# Helical and strand contacts between a minibinder and a LysM domain-containing protein

A binding site made of both helices and strands poses a mixed chemical problem. Its nonpolar side chains need partners of complementary shape, while any backbone groups or charges that become buried need compensation for the water they lose. The target here, a LysM domain-containing protein from Streptomycetaceae, presented such a site, with aromatic, aliphatic and acidic residues on its helices and short strands alongside.

The target sequence was: MPIVVVEQENTVAALAARLVKAGTSKAAQERAAQAIREANPGLDLDHLRPGMVVVVPPLVEACDEVPDVVEGALAAFFEQISRELDALIQTARSALEADKAERQATAEVLAAEKVQAAAQNDPMLRNNLEQVRQTLADDGQIAVEITESLITGTEQWFTDLDDLSTLW

The starting binder, a three-helix protein of 65 residues, was: MDLIELYKQAKILTKSIKNPEKASFFSDVVFDLLDELENDPFDFSPKKQKKRRKKIKEFIKEAKS

Modelled complex:
Amino acid sequence: MPIVVVEQENTVAALAARLVKAGTSKAAQERAAQAIREANPGLDLDHLRPGMVVVVPPLVEACDEVPDVVEGALAAFFEQISRELDALIQTARSALEADKAERQATAEVLAAEKVQAAAQNDPMLRNNLEQVRQTLADDGQIAVEITESLITGTEQWFTDLDDLSTLW
Amino acid sequence: MDLIELYKQAKILTKSIKNPEKASFFSDVVFDLLDELENDPFDFSPKKQKKRRKKIKEFIKEAKS
């Protein structure tokens, strides 16, 4: 099944213009664009990005030289997966840092003199504050373990994807 | 690009690979990777990581033969 990889085109009209012979009429370019649109139901062909794979049906006025780009498209595909994984990892790291900052802020409140003074005269408050301190310590240890696993696991993910991207 | 688009791209690429045995290996590896990425990208258990790495290395070996 013939395919092309999007280069600089943002729309199917721009893509069709690259795929037809120079001097092809605007009407013929529009028919080529419509043929491509019909061959790719479910792709957003008005917001193309570099590296996207698009099915190209036989075009009446096609350029003579449309190379077989399957291997390049496969490499680009695995690079796109790597970019999605990187985005997910950065989101996870940001969440871990936000949780750490929240635990630090809570610990500062618990250490405040007014809070400690109130706890001296209220055994129920004292017990509740100690439970919060224990939870912070337990959560902090779990977060250290998650962070170490994230670092090593993501390195393995990227190694695996790099091996796949170089295969082709 | 979101995961729905990646699944669509994987289907197109699978159909574009001429060798049916390589197409089958690509499909098997890629759809497992996308499923893992969609559902459990941060399950870093050593067993799961070893299984993924082994499957990828076997696929690479077959593809180069």
């Amino acid at each position: 099944m013939p395919i092309v990889v999007v280069e600089q085109e943002n729309t199917v009209a721009a893509l069709a213009a690259r795929l037809v012979k120079a001097g092809t009429s605007k009407a013929a370019q529009e028919r080529a664009a419509q043929a491509i649109r019909e061959a790719n139901p479910g792709l957003d062909l008005d917001h193309l990005r570099p590296g996207m794979v698009v099915v190209v049906p036989p075009l009446v006025e096609a350029c003579d030289e449309v190379p077989d780009v399957v291997e390049g498209a496969l490499a680009a595909f695995f690079e796109q997966i790597s970019r999605e994984l990187d985005a997910l990892i950065q989101t996870a790291r940001s969440a871990l840092e936000a949780d750490k900052a929240e635990r630090q802020a809570t610990a500062e409140v618990l250490a405040a003199e007014k809070v400690q003074a109130a706890a001296q005269n209220d055994p129920m408050l004292r017990n509740n504050l100690e439970q919060v301190r224990q939870t912070l310590a337990d959560d902090g240890q779990i977060a250290v373990e998650i962070t170490e696993s994230l670092i090593t696991g993501t390195e393995q993910w990227f190694t695996d994807l790099d091996d796949l991207s170089t295969l082709w | 690009m979101d995961l729905i688009e990646l699944y669509k791209q994987a289907k197109i690429l699978t159909k574009s690979i001429k060798n049916p045995e390589k197409a089958s290996f690509f499909s098997d590896v890629v759809f497992d990777l996308l499923d893992e990425l969609e559902n459990d990208p941060f399950d870093f258990s050593p067993k799961k990581q070893k299984k993924r790495r082994k499957k990828i290395k076997e696929f690479i070996k077959e593809a180069k033969s």

All structures and binding effects described here were computed rather than measured and, however plausible, remain predictions. Each trial edited the best design so far, called the baseline, and was compared with it.

## The central face of helix 2

In trial 1, V29D gave what was predicted to be a far poorer binder than the baseline. The valine, in binder helix 2, had rested against target L164, whereas the variant could not be placed reliably on the target. A carboxylate is costly to dehydrate and gains little from a neighbouring leucine, which probably accounted for the loss. The edit was discarded.

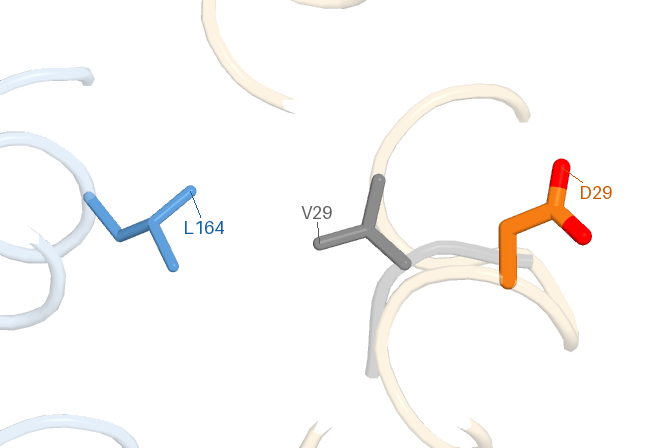
V29D is overlaid on the earlier design's pose beside target L164, with the old side chain in gray, the new one in orange and the target in blue. Throughout, dashed lines are the polar contacts of just the one model drawn; the text goes by what most predictions agree on, which may be fewer bonds.

Once V30I was in the sequence, in trial 2, predicted affinity was essentially unchanged. Isoleucine met target F77 and F78 as valine had, although binder I17 lost its contact with target L74. This aromatic patch apparently accepted a slightly larger branched side chain without rewarding it, and valine was retained.

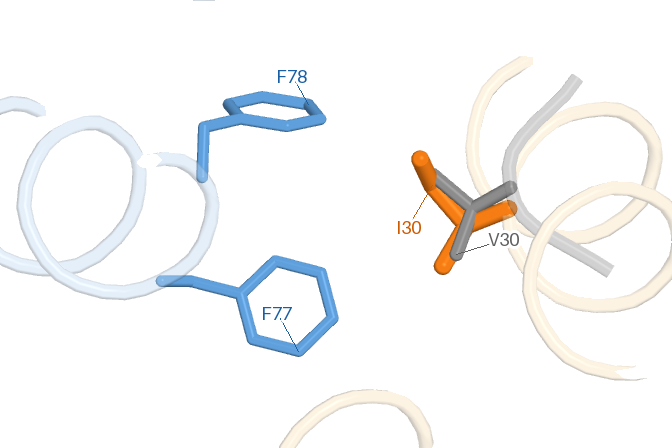
V30I is shown with target F77 and F78.

## Helix 1 and neighbouring contacts

With L13Y/K15Y, in trial 3, the target was expected to be held more weakly. Binder L13 had sat among target V53, A73, L74 and F77, and binder K15 against target M1. No dependable pose emerged for the variant, which was set aside. A bulky, hydroxyl-bearing ring may have suited the nonpolar surroundings of position 13 poorly, but the effects of the two edits could not be separated.

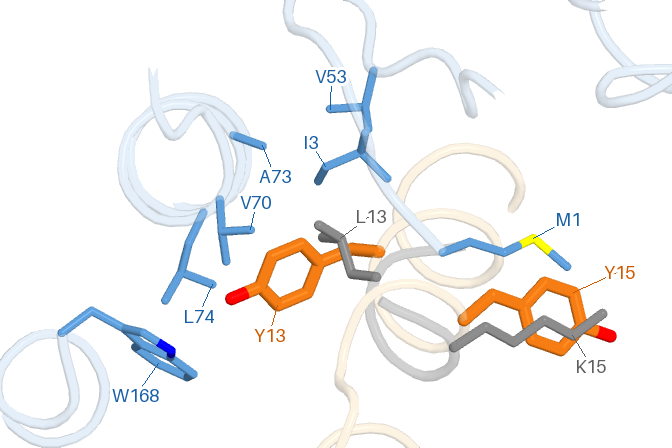
L13Y/K15Y is shown with target M1, I3, V53, V70, A73, L74 and W168.

The computed affinity conferred by Q9Y/P41D in trial 4 roughly equalled that of the baseline. Like glutamine, the tyrosine lay against target V53 and F77, but it hydrogen-bonded to the backbone of target G51 instead of V53. In the binder's loop, aspartate gave up the contact that P41 had made with target L88. Elsewhere, binder E5 gained a salt bridge to target R49, while binder K8 lost its hydrogen bond to target G42. Gains and losses may have cancelled, and neither edit was kept.

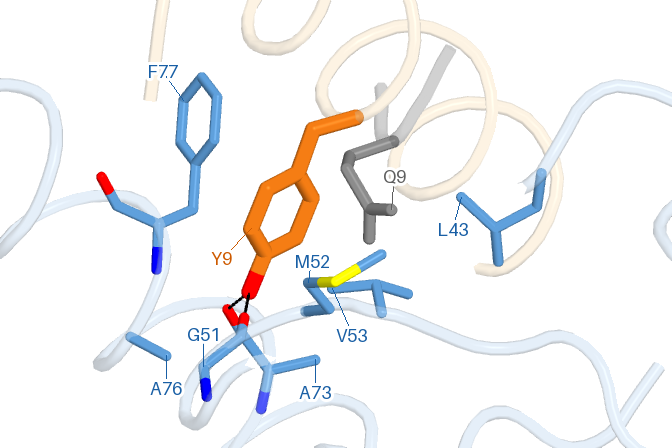
Q9Y is shown with nearby target residues, including G51, M52, V53 and F77.

In trial 5, S16L/F26L yielded a poorer predicted binder than the baseline. Binder S16 had hydrogen-bonded to the backbone of target M1 and touched target I3, while binder F26, in helix 2, had covered target L74, F77 and F78. Leucine offers neither a hydroxyl nor a broad aromatic face, so either edit could have been responsible. The variant's placement was uncertain, and both edits were dropped.

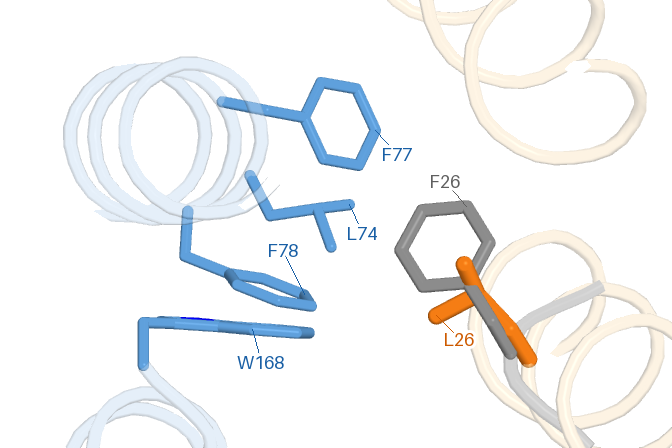
F26L is shown with target L74, F77, F78 and W168.

After M1D/A10F was introduced in trial 6, modelled affinity was lower. Binder M1 had touched target Q80, and binder A10 had lain against target F77. Phenylalanine may have crowded a space suited to alanine, or aspartate may have been repelled by target E84. Without a reliable model of the complex these remained conjectures, and the baseline stood.

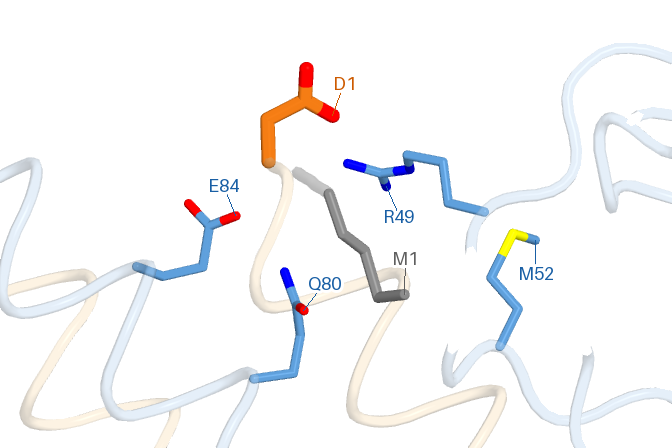
M1D is overlaid on the earlier design's pose, with target R49, M52, Q80 and E84.

Q9P, in trial 7, was predicted to loosen the hold on the target. The glutamine had contacted target V53 and F77 and hydrogen-bonded to the V53 backbone, whereas the variant had no well-defined binding mode. Proline cannot supply that bond and, lacking an amide hydrogen, probably also disturbed helix 1. It was not adopted.

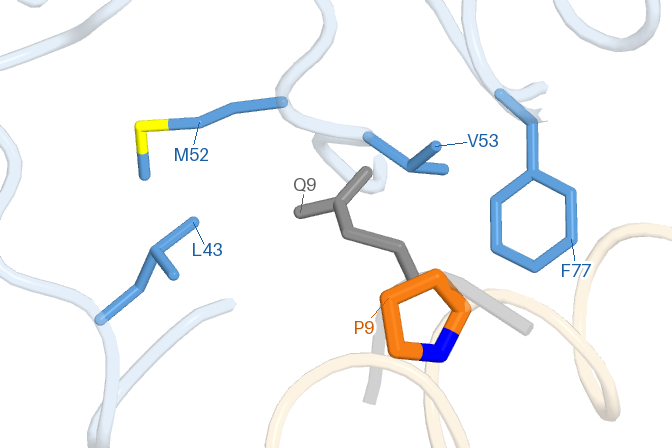
Q9P is shown with target L43, M52, V53 and F77.

In trial 8, the predicted affinity conferred by E5M exceeded that of the baseline. Glutamate had only grazed the target loop at G42, L43 and D44, but methionine settled against L43. A flexible nonpolar chain plausibly suited that leucine better, and it removed a negative charge from the vicinity of target D44. Binder F25 also gained contact with target L164, although binder Q9 lost its hydrogen bond to target V53. E5M was carried forward.

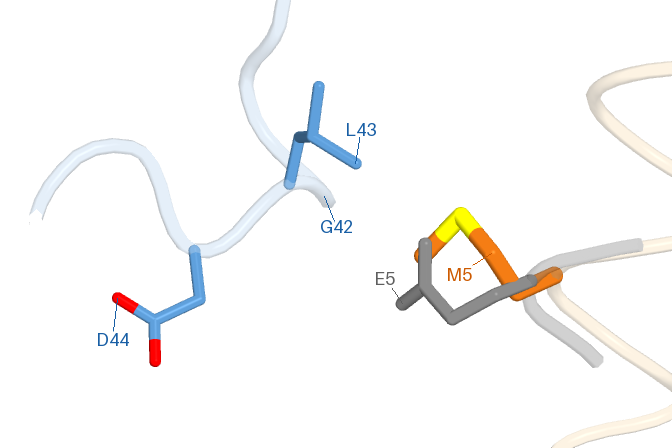
E5M is shown with target G42, L43 and D44.

## The binder's loop and the aromatic patches

K8H/F44P, in trial 9, produced a better predicted binder than the baseline. Binder K8 had scarcely reached target G42, whereas histidine lay against target L43. In the loop before binder helix 3, proline preserved the phenylalanine's contacts with target G153 and W157 but not L150. The histidine ring may have improved packing, and proline may have stiffened the loop, but neither contribution was isolated. Both edits entered the baseline.

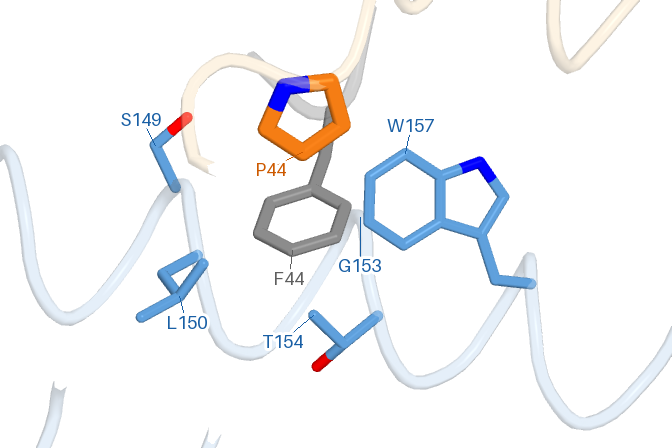
F44P is shown with target S149, L150, G153, T154 and W157.

Once I12F/F26S was present, in trial 10, computed affinity was far lower. Binder I12 had touched target V55, and binder F26 had been nested among target L74, F77, F78 and W168. The variant could not be positioned with confidence and was rejected. Small, polar serine would be expected to leave that hydrophobic cluster uncovered, in keeping with the decline that accompanied F26L, although a second edit complicated the reading in both trials.

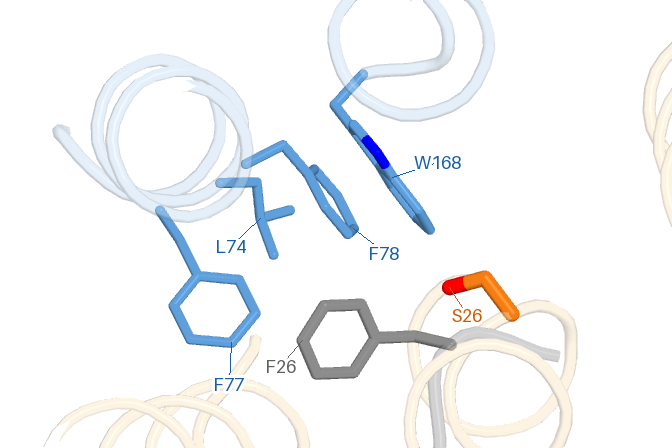
F26S is overlaid on the earlier design's pose, with target L74, F77, F78 and W168.

## The target's strand edge and the binder's amino terminus

With Q9N/N39A, in trial 11, the target was predicted to be held far more tightly. In the baseline, binder Q9 touched only target F77. Asparagine, one methylene shorter, kept that contact, added target M52 and V53, and hydrogen-bonded to the backbone of target G51 and V53. Binder H8 also gained a hydrogen bond to the V53 backbone.

Binder position 39 made no persistent target contact before or after. The contacts therefore pointed to position 9, where the shorter amide seemed to match the strand's backbone groups, though alanine might have helped by stabilizing helix 2. Both edits were carried forward.

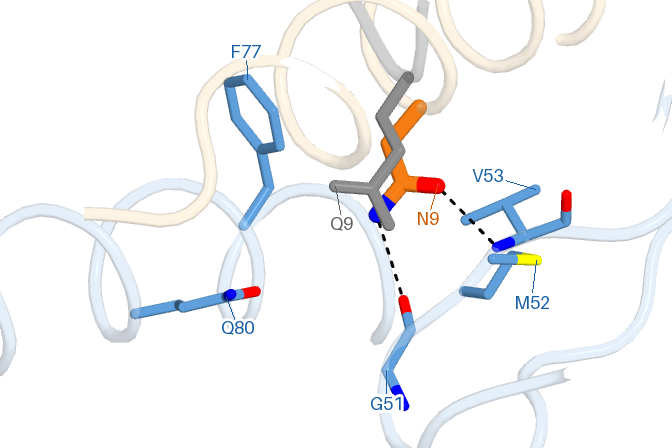
Q9N is shown with target G51, M52, V53, F77 and Q80.

The modelled affinity conferred by N9F in trial 12 trailed that of the baseline by a wide margin. Phenylalanine still touched target M52, V53 and F77, but the hydrogen bonds to target G51 and V53 disappeared, including that from binder H8. This single edit suggested that nonpolar contact could not substitute for polar pairing with the strand. Asparagine was retained.

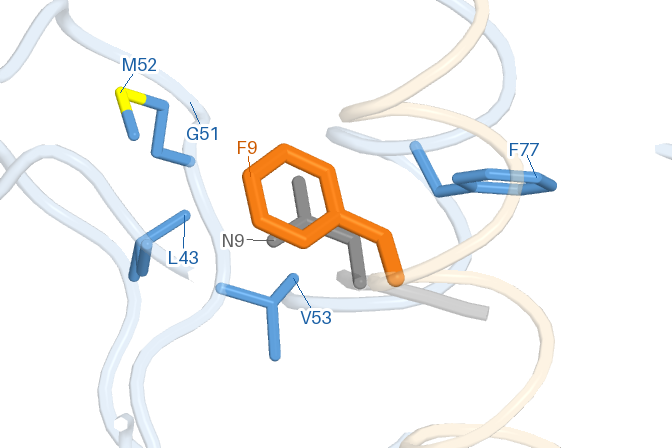
N9F is shown with target L43, G51, M52, V53 and F77.

In trial 13, D2Q left predicted binding on par with the baseline. Glutamine lost the aspartate's salt bridge to target R49 but preserved the hydrogen bond from its own backbone to target E84. The ion pair apparently added little, as is common where water competes for the charges. The edit was not kept.

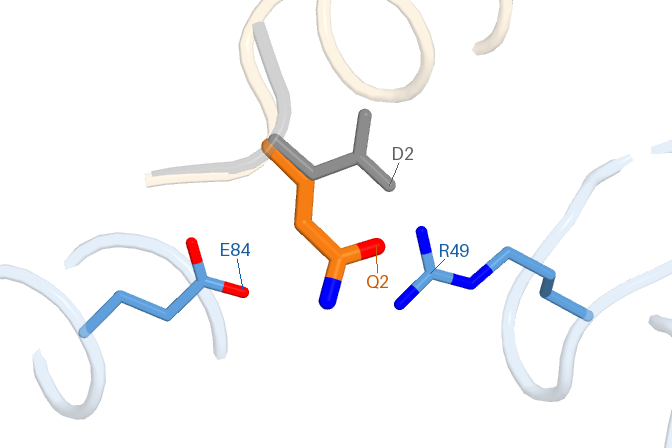
D2Q is shown with target R49 and E84.

After H8K/L13V was introduced in trial 14, expected affinity fell sharply. Lysine only brushed target L43 and lacked the histidine's hydrogen bond to the backbone of target V53. Valine retained the leucine's contacts with target V53 and L74 but no longer reached A73 or F77. Both edits plausibly weakened the seating of helix 1, in unknown proportions, and both were discarded.

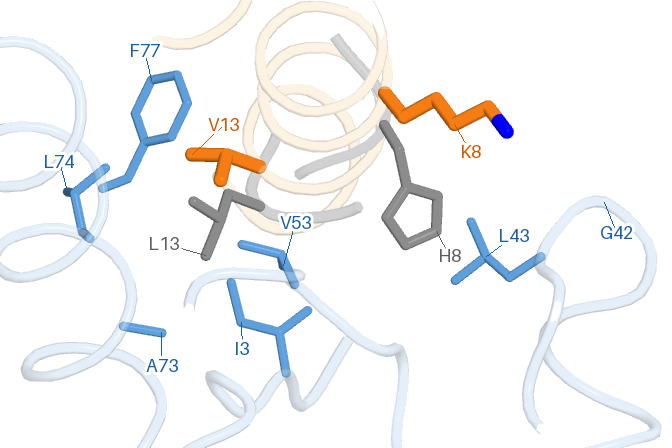
H8K/L13V is shown with nearby target residues, including L43, V53, A73, L74 and F77.

## The flanking helices

I56Y, in trial 15, was predicted to leave the target far more weakly held. In binder helix 3, tyrosine contacted target D160 and L164 just as isoleucine had, so the local contacts did not explain the result. Elsewhere some contacts were gained, but binder L13, F25 and F26 parted from target V53, L164 and F77, respectively. The larger ring may have shifted the binder as a whole. Isoleucine stayed.

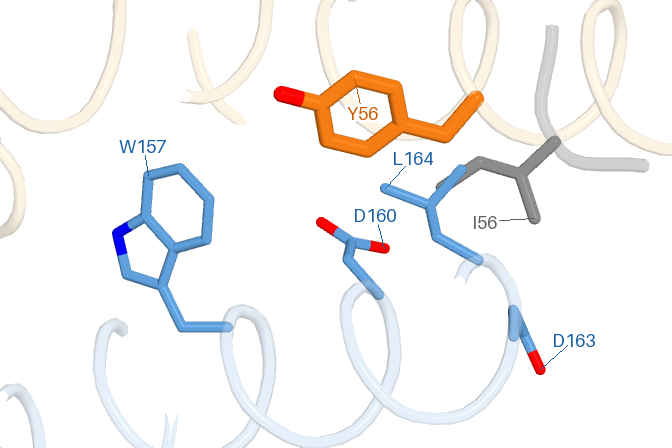
I56Y is shown with target W157, D160, D163 and L164.

In trial 16, the computed affinity of D2S/N9M fell far short of the baseline's. Serine lost the aspartate's links to target R49 and E84, and neighbouring binder M1 left target E84, L85 and L88 for target M52 and Q80. Methionine at position 9 touched target V53 and F77 without hydrogen-bonding to the strand. This resembled N9F, although the rearranged amino terminus may also have contributed. Neither edit was adopted.

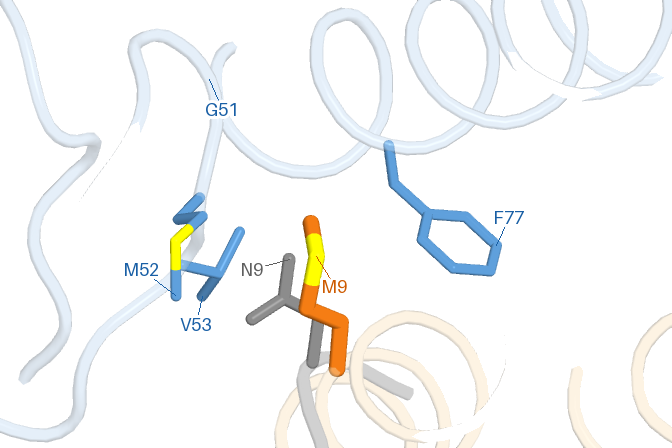
N9M is shown with target G51, M52, V53 and F77.

F59M, in trial 17, gave a binder predicted to be about as good as the baseline. Methionine in helix 3 lay against target L167 as phenylalanine had, suggesting that this contact did not require an aromatic ring. The baseline was unchanged.

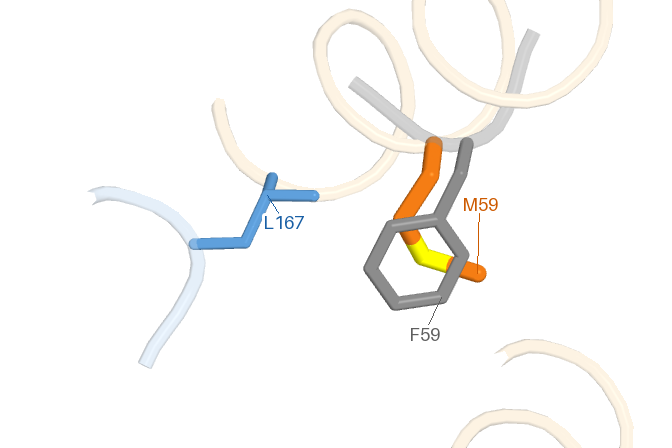
F59M is shown with target L167.

## The interface as a whole

The best design overall arose in trial 11 and carried E5M/K8H/Q9N/N39A/F44P. It was predicted to bind far better than the starting design, and its interface was modelled with confidence.

Its sequence was: MDLIMLYHNAKILTKSIKNPEKASFFSDVVFDLLDELEADPFDPSPKKQKKRRKKIKEFIKEAKS

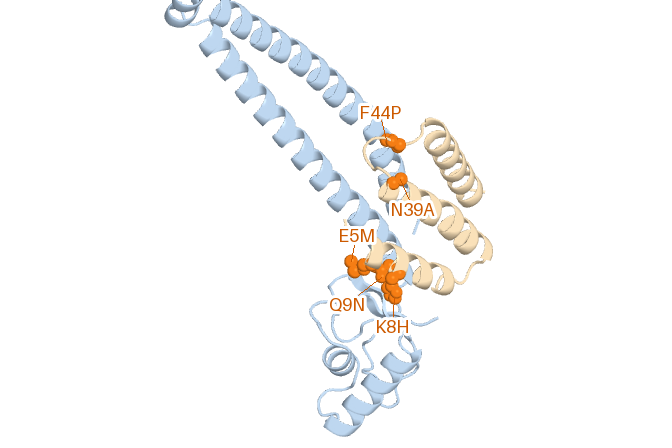
The final complex is shown with the target in pale blue, the binder in pale orange and the side chains that differ from the start as orange spheres.

The predictions favoured a binder that paired with the backbone of the target's strand while covering its hydrophobic helices. The clearest preference was for asparagine at binder position 9, hydrogen-bonded to target G51 and V53. Methionine was favoured over glutamate at binder position 5, where it finally lay against target M52. Binder H8, also bonded to the strand, and P44, against target G153 and W157, were supported only by paired edits.

Around these, the models favoured nonpolar side chains of suitable size: binder L13 and F26 against target L74 and F77, again on the evidence of paired edits, and binder V29 and I56 against target L164. The binder tolerated glutamine at position 2, isoleucine at 30 and methionine at 59. The predictions argued against aspartate at 29, tyrosine at 56, and proline or a purely nonpolar side chain at 9. Less directly, they discouraged shrinking binder F26, enlarging A10, or replacing L13 with a shorter or much bulkier residue.